Designing a minibinder for tRNA pseudouridine synthase B

How can a small helical protein cover exposed hydrophobic side chains while satisfying the amides, charges and loop backbone around them? That is the problem at this site on tRNA pseudouridine synthase B from Mycoplasmoides gallisepticum.

Target sequence: MDFNNKIVIIDKPKNISSAFCLNLFKKRFNIKKAGHNGTLDPLASGVLVVATNKRTKELSQLNQDDKQYLVKLKFNTHTDSYDRLGKVIRTTNYVPEIKQLNDYLTSLDNHSFYQLPPNFSALKVNGVRAYQLARKAVDFELEKRPTTIYKAKLISYYDDYAEILLDVKKGFYVRSFVVDLASQFNTTAMMVDLVRTRSGQYSLKDVIDYQFNK

Starting binder: MSKKEKLELLQELLKDLIYILQEQFFKANEKYDEEEENGGKGEEEQKIMNQYTDMYEIIMKIQEIVKELL

In silico complex, binder last:
């Protein structure tokens, strides 16, 4: 299969970086130049939109696409990275009632606000990526950034776990959403799993039929 | 340890190995980005990156064999 000069939809496996996944793809299909439409956290899986060779000039436009995520969170634990890979820094003992959670999520339809990115992010602070500073426990400050939640829907809720489907503006930080959601209920939460199910017009239905283990 | 327990341990060790090689890939990728920003080609950094993604593909084949044995 020839993927040169194309837009290619990849299902990124969990636990590898977007750059790593892209390099696997490039090597496997003999692609000289490629880029993707927006970093997925290593923890996450799902839609990675790749542009190859001459199509890479379209990446700035593809980066502007809205996203859909399915997030799984666990209440009562707060970590420094806002996800299960981080160090536990605080615990709580309260899980909101399903009606309260549903009512809050429904209130978020077309909600625009300023979101504080997580410290473990790709944003630069004085020329250094925030996640690099966070790994070294160096103090720094991030600025809130404008974003929008178009829709938030509770998919499942059991014990202290919730799964939420999110339609959001580009640049939205799902990890921050999880922490902020828990704060609304005077509790804590961390992200335990994440799938990007859509980027712009592309969904998991559009992924190529290829497994990265050959 | 039982046979099953040994295979489950092997799966965990392979996950640890994937984590380690990604850290090395990340370092090479940072150097590659610096070379590109400075007008370089990053050919040596690209070779190193390819070595780590090749290692990952080998690990995935091993994981598949382990999964079949469970």
């Amino acid at each position: 299969m020839d993927f040169n000069n194309k837009i290619v939809i990849i299902d990124k496996p969990k636990n590898i970086s977007s750059a790593f996944c892209l390099n696997l793809f490039k090597k496997r299909f003999n692609i000289k130049k490629a880029g993707h439409n927006g970093t997925l956290d290593p923890l996450a899986s799902g839609v990675l939109v790749v542009a190859t060779n001459k199509r890479t000039k379209e990446l700035s436009q593809l980066n502007q696409d809205d996203k859909q995520y399915l997030v799984k969170l666990k209440f009562n634990t707060h970590t420094d990275s806002y996800d299960r890979l981080g160090k536990v820094i605080r615990t709580t003992n309260y899980v909101p009632e399903i009606k309260q959670l549903n009512d809050y999520l429904t209130s978020l339809d077309n909600h625009s606000f300023y979101q504080l990115p997580p410290n473990f992010s790709a944003l630069k602070v004085n020329g250094v990526r925030a996640y690099q500073l966070a790994r070294k426990a160096v103090d720094f400050e991030l600025e809130k950034r404008p974003t929008t939640i178009y829709k938030a829907k509770l998919i499942s809720y059991y014990d202290d776990y919730a799964e939420i489907l999110l339609d959001v503006k580009k640049g939205f930080y799902v990890r921050s959403f999880v922490v902020d959601l828990a704060s609304q209920f005077n509790t804590t939460a961390m992200m335990v799993d994440l799938v990007r199910t859509r980027s712009g017009q592309y969904s998991l239905k559009d992924v190529i039929d290829y497994q990265f283990n050959k | 340890m039982s046979k099953k327990e040994k295979l489950e341990l092997l799966q965990e060790l392979l996950k640890d190995l994937i984590y380690i090689l990604q850290e090395q890939f990340f370092k090479a990728n940072e150097k590659y980005d610096e070379e590109e920003e400075n007008g370089g080609k990053g050919e040596e950094e690209q070779k190193i990156m390819n070595q780590y993604t090749d290692m990952y593909e080998i690990i995935m084949k091993i994981q598949e064999i382990v999964k079949e044995l469970l």

All structures and outcomes here are computed rather than measured, with each effect judged by comparing modelled interfaces. Every swap is made in the binder, starting from the best design so far.

1. What does F25L/F26E/T53V do to the starting design?

Prediction: It is expected to hurt. Binder Leu25 keeps the target's Ala19 and Phe20 but no longer reaches its Asn23, and binder Val53 lacks the hydroxyl that hydrogen-bonded to that asparagine. Binder Asn50 also loses its bond there. Position 26 trades contact with target Tyr131 for a hydrogen bond to target Ser17. A looser hold on Asn23 may be the cost, though no swap is tested alone.

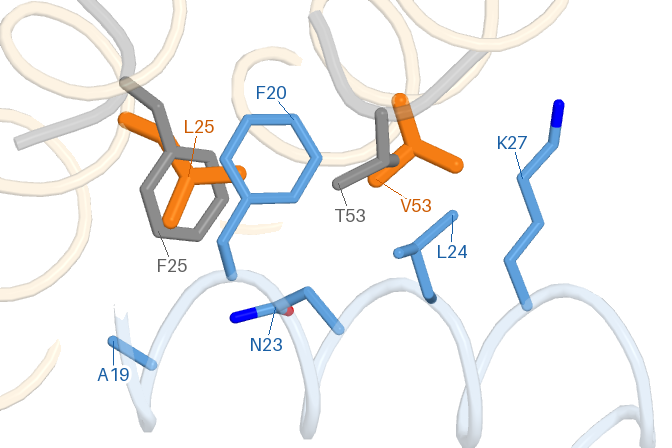
T53V and F25L beside target Ala19, Phe20, Asn23, Leu24 and Lys27, with old side chains gray, new ones orange and target residues blue. These views use one predicted model apiece and draw its polar contacts as dashes; some don't hold up in repeat predictions, and the text doesn't count them.

2. How does Q22E/N29E/T53V fare?

Prediction: It comes out far behind, and the binder cannot be placed reliably. In the starting design, Gln22 hydrogen-bonds to the backbone of target Asn15 and Ser17. Glutamate has a similar shape but cannot donate a hydrogen bond, a plausible problem, although the other swaps may contribute.

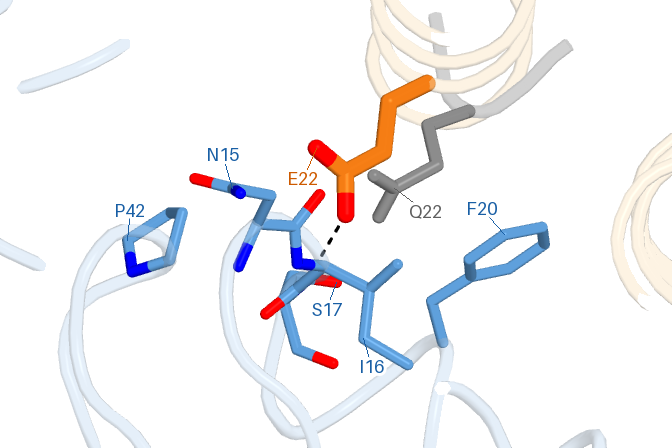
Q22E with target Asn15, Ile16, Ser17 and Phe20.

3. What follows from L21V alone?

Prediction: Binding is predicted to be weaker. Valine still meets target Phe20, but neighboring binder Gln22 loses its contact with that ring and its bond to the backbone of target Ser17. The shorter, beta-branched side chain seems to unsettle this patch, despite a new salt bridge from binder Asp33 to target Arg129.

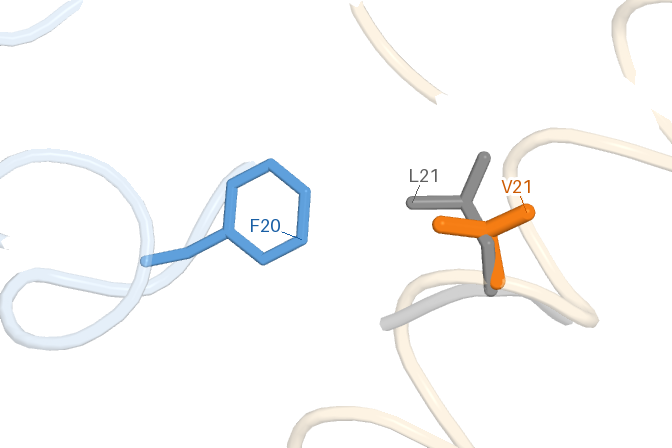
L21V next to target Phe20.

4. How does N50T/Y52I/D54E compare?

Prediction: It is predicted to bind much worse. Originally, binder Asn50 hydrogen-bonds to target Asn23, binder Asp54 pairs with target Lys27, and binder Tyr52 only grazes target Phe20. The variant has no dependable placement, so its contacts cannot show which change matters.

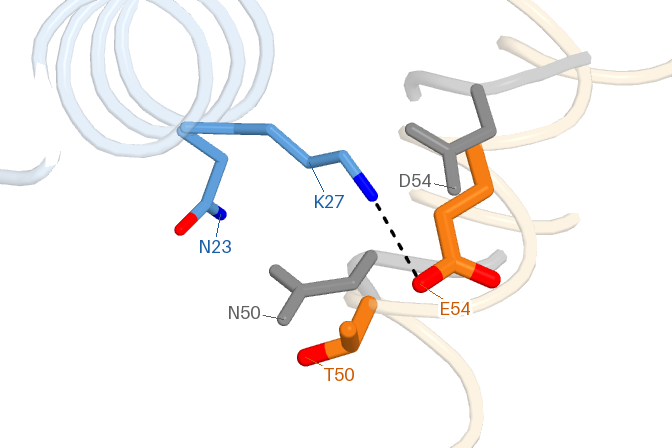
D54E and N50T with target Asn23 and Lys27.

5. What happens when Y19F removes a hydroxyl?

Prediction: Modelled binding is essentially unchanged. Neither ring makes a lasting contact with the target, and shifts elsewhere, such as binder Lys61 replacing Met60 against target Asn213, appear to balance. The starting binder remains the best design so far.

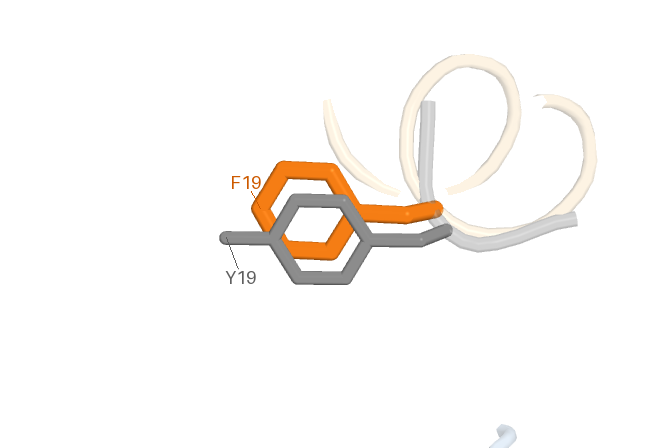
Y19F, with no target residue near enough to draw.

6. What is the effect of Q22Y/K61Y/E64L?

Prediction: These swaps are expected to hurt badly, leaving the binding pose uncertain. Binder Lys61 and Glu64 have little contact to lose, so suspicion falls on position 22. A bulky tyrosine probably cannot reproduce the glutamine's bonds to the target backbone.

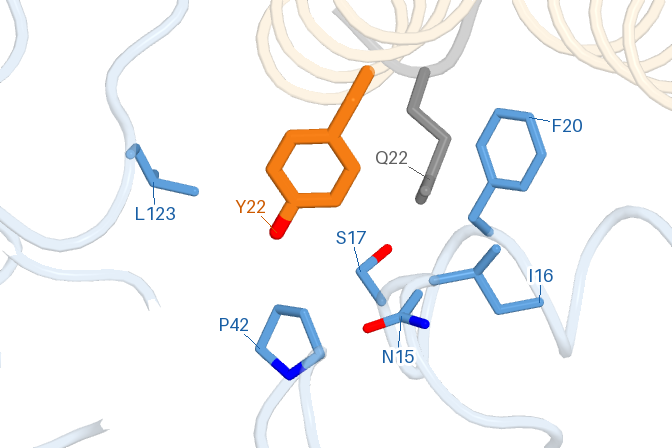
Q22Y among target Asn15, Ile16, Ser17 and Phe20.

7. Where does F26L/E30N/D54E land?

Prediction: It comes out behind. Binder Leu26 still lies against target Tyr131, and binder Glu54 preserves the salt bridge to target Lys27. The shorter Asn30, however, loses the binder's hydrogen bond to target Gln132. That is the most visible change, but these contacts do not establish the cause.

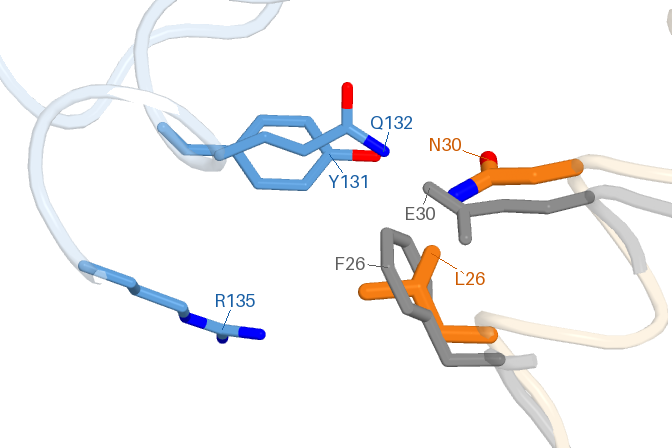
E30N and F26L near target Tyr131, Gln132 and Arg135.

8. What about N50T/Y52M/E64Q?

Prediction: Predicted binding is far weaker. Binder Thr50 only brushes target Asn23, and the hydrogen bonds to that residue from binder positions 50 and 46 both disappear. Positions 52 and 64 are marginal before and after. Round 4 also contains N50T, suggesting that threonine substitutes poorly for the longer amide, but both rounds replace binder Tyr52 too.

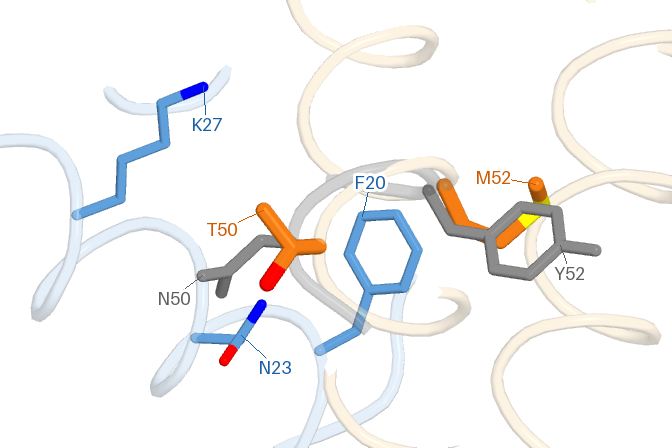
N50T and Y52M with target Phe20, Asn23 and Lys27.

9. How does the binder respond to Y19F/E30G/E57P?

Prediction: It comes out slightly ahead, and all three swaps carry forward. Binder position 57 shifts its contact from target Leu24 to Asn213. Binder Gly30 gives up the bond to target Gln132, which is evidently dispensable here, and binder Phe19 still has no consistent partner. Glycine and proline usually destabilize helices, and the contacts do not clearly explain this small gain.

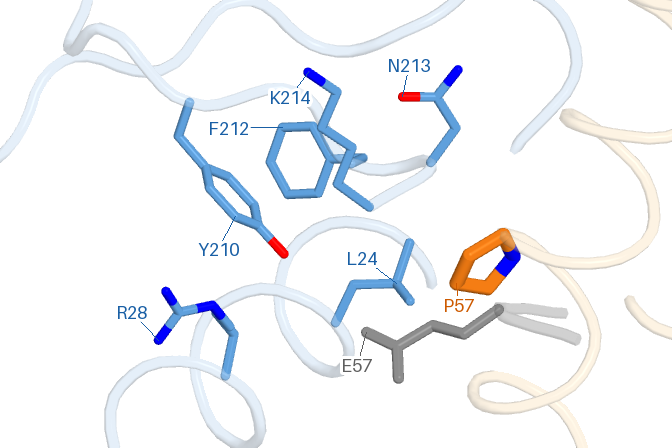
E57P with target Leu24, Arg28, Phe212, Asn213 and Lys214.

10. What does Q22V/E23G/P57Y do to this updated design?

Prediction: The variant is predicted to bind far worse. Binder Val22 still touches target Ile16 and Phe20, but its side chain cannot hydrogen-bond to the loop backbone. E23G removes a salt bridge with target Arg135. A new bond from binder Tyr57 to target Arg28 apparently cannot repay these losses.

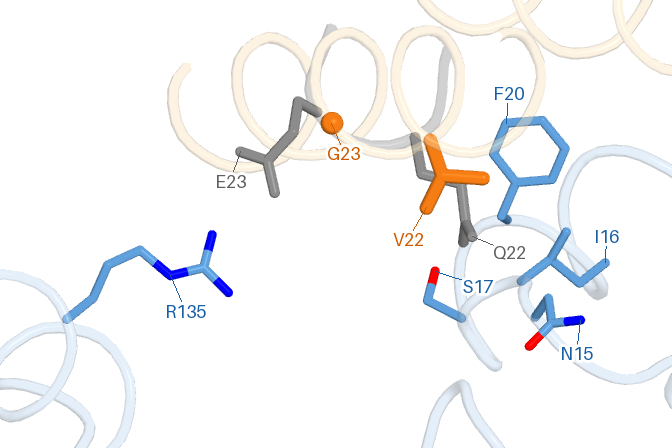
Q22V and E23G beside target Asn15, Ile16, Ser17, Phe20 and Arg135.

11. What does Y56I do on its own?

Prediction: It is expected to hurt severely, and no reliable pose emerges. Binder Tyr56 spans a hydrophobic patch formed by target Ile16, Phe20, Leu24 and Phe212. Isoleucine is hydrophobic too, so the likely requirement is the reach and broad face of the ring.

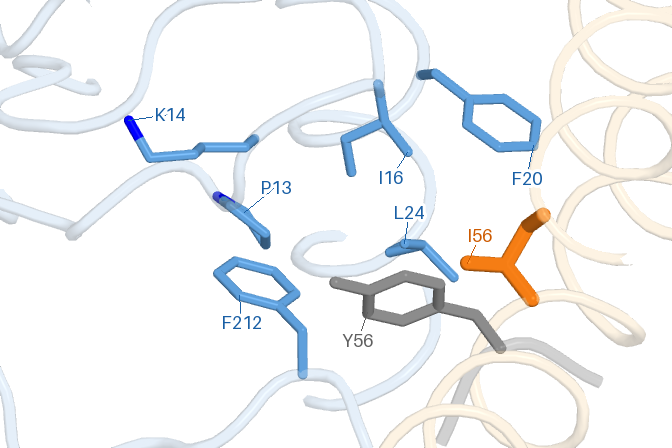
Y56I among target Ile16, Phe20, Leu24 and Phe212.

12. How does T53L fare by itself?

Prediction: Predicted binding is stronger, and Leu53 joins the best design so far. It forfeits threonine's hydrogen bond to target Asn23, yet stays against target Phe20, Asn23 and Leu24 and extends to Lys27. Binder Gln46 also loses its bond to Asn23, while binder Leu21 gains contact with target Phe20 and binder Gln22 adds a bond to target Ser17. Broader nonpolar coverage probably outweighs the lost bonds. The smaller valine of round 1 misses Phe20, though it is never tested alone.

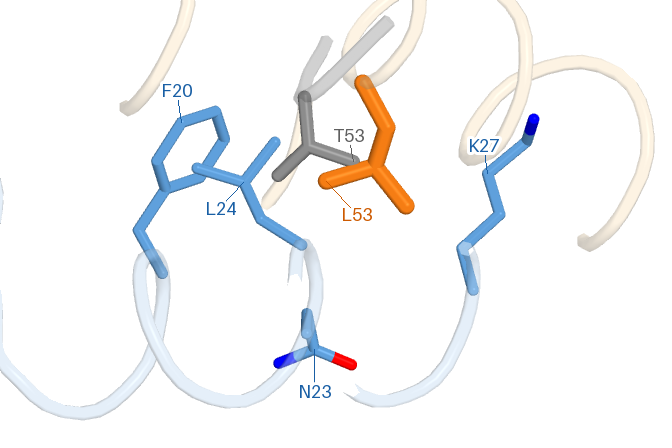
T53L with target Phe20, Asn23, Leu24 and Lys27.

13. What results from Y56M/P57S/M60Q?

Prediction: The design falls far behind, with no trustworthy placement. The swaps remove the binder's Tyr56 ring along with Pro57 and Met60, which together rest against target residues Phe212 to Lys214. Given round 11, losing the ring may be enough, and the two more polar replacements could add to the damage.

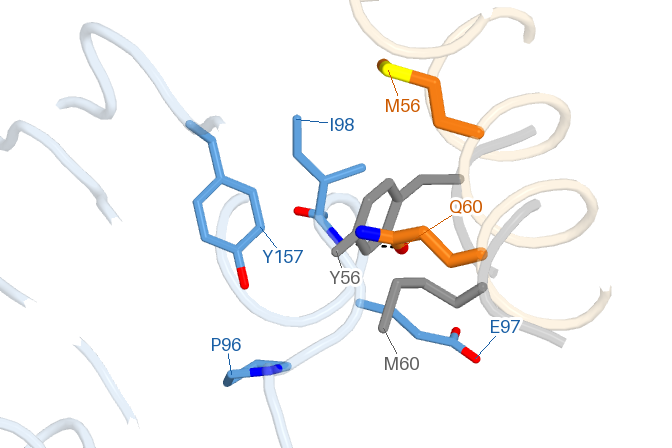
Y56M and M60Q, with the old binder laid onto the new pose, near target Pro96, Glu97, Ile98 and Tyr157.

14. How does K15L/E35K/I65L compare?

Prediction: It is expected to help slightly, and all three swaps are kept. Binder Lys15 sits near target Arg84, another positive charge. Leucine removes that pairing and contacts target Asn15, as binder Phe19 now does, although binder Gln22 loses its added bond to target Ser17. Binder positions 35 and 65 make no lasting target contact, so relief of repulsion at position 15 is a reasonable but unproven explanation.

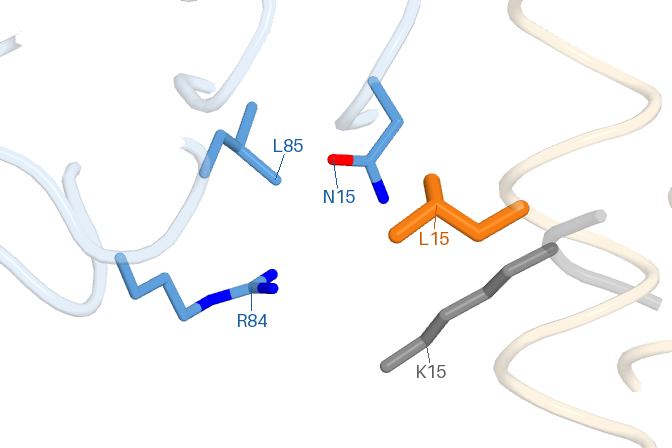
K15L beside target Asn15, Arg84 and Leu85.

The best design overall carries K15L/Y19F/E30G/E35K/T53L/E57P/I65L and is predicted to bind far better than the start, with a confidently modelled interface.

Final binder: MSKKEKLELLQELLLDLIFILQEQFFKANGKYDEKEENGGKGEEEQKIMNQYLDMYPIIMKIQELVKELL

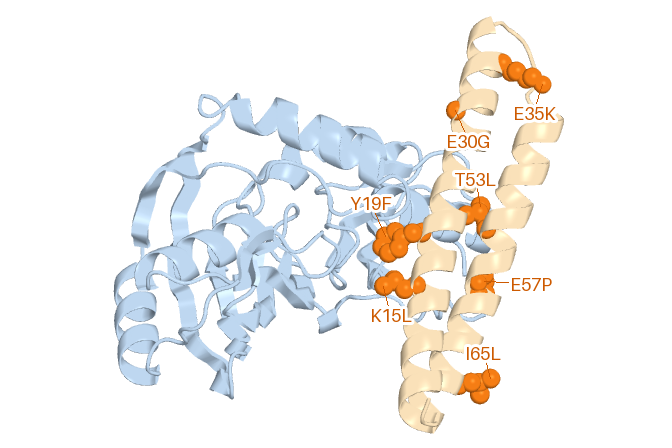
The final complex, with the target pale blue, the binder pale orange and side chains that differ from the start as orange spheres.

What does this target want from a binder? The predictions favor a hydrophobic cover centered on target Phe20. The binder's first helix supplies Leu21, Phe25 and Phe26, and its second supplies a leucine at 53 and a broad aromatic ring at 56. Single swaps support leucine over valine at 21, leucine over threonine at 53, and tyrosine over isoleucine at 56.

Around that core, the evidence comes from combined swaps and is less direct. It favors binder Gln22 for bonding to the target's loop backbone, binder Asn50 and Asp54 beside target Lys27, and binder Pro57 and Met60 against the target's C-terminal end. The predictions argue against shrinking the core side chains, replacing the amide at 22 with glutamate, tyrosine or valine, changing positions 50 and 52 together and, more tentatively, placing a positive charge near target Arg84.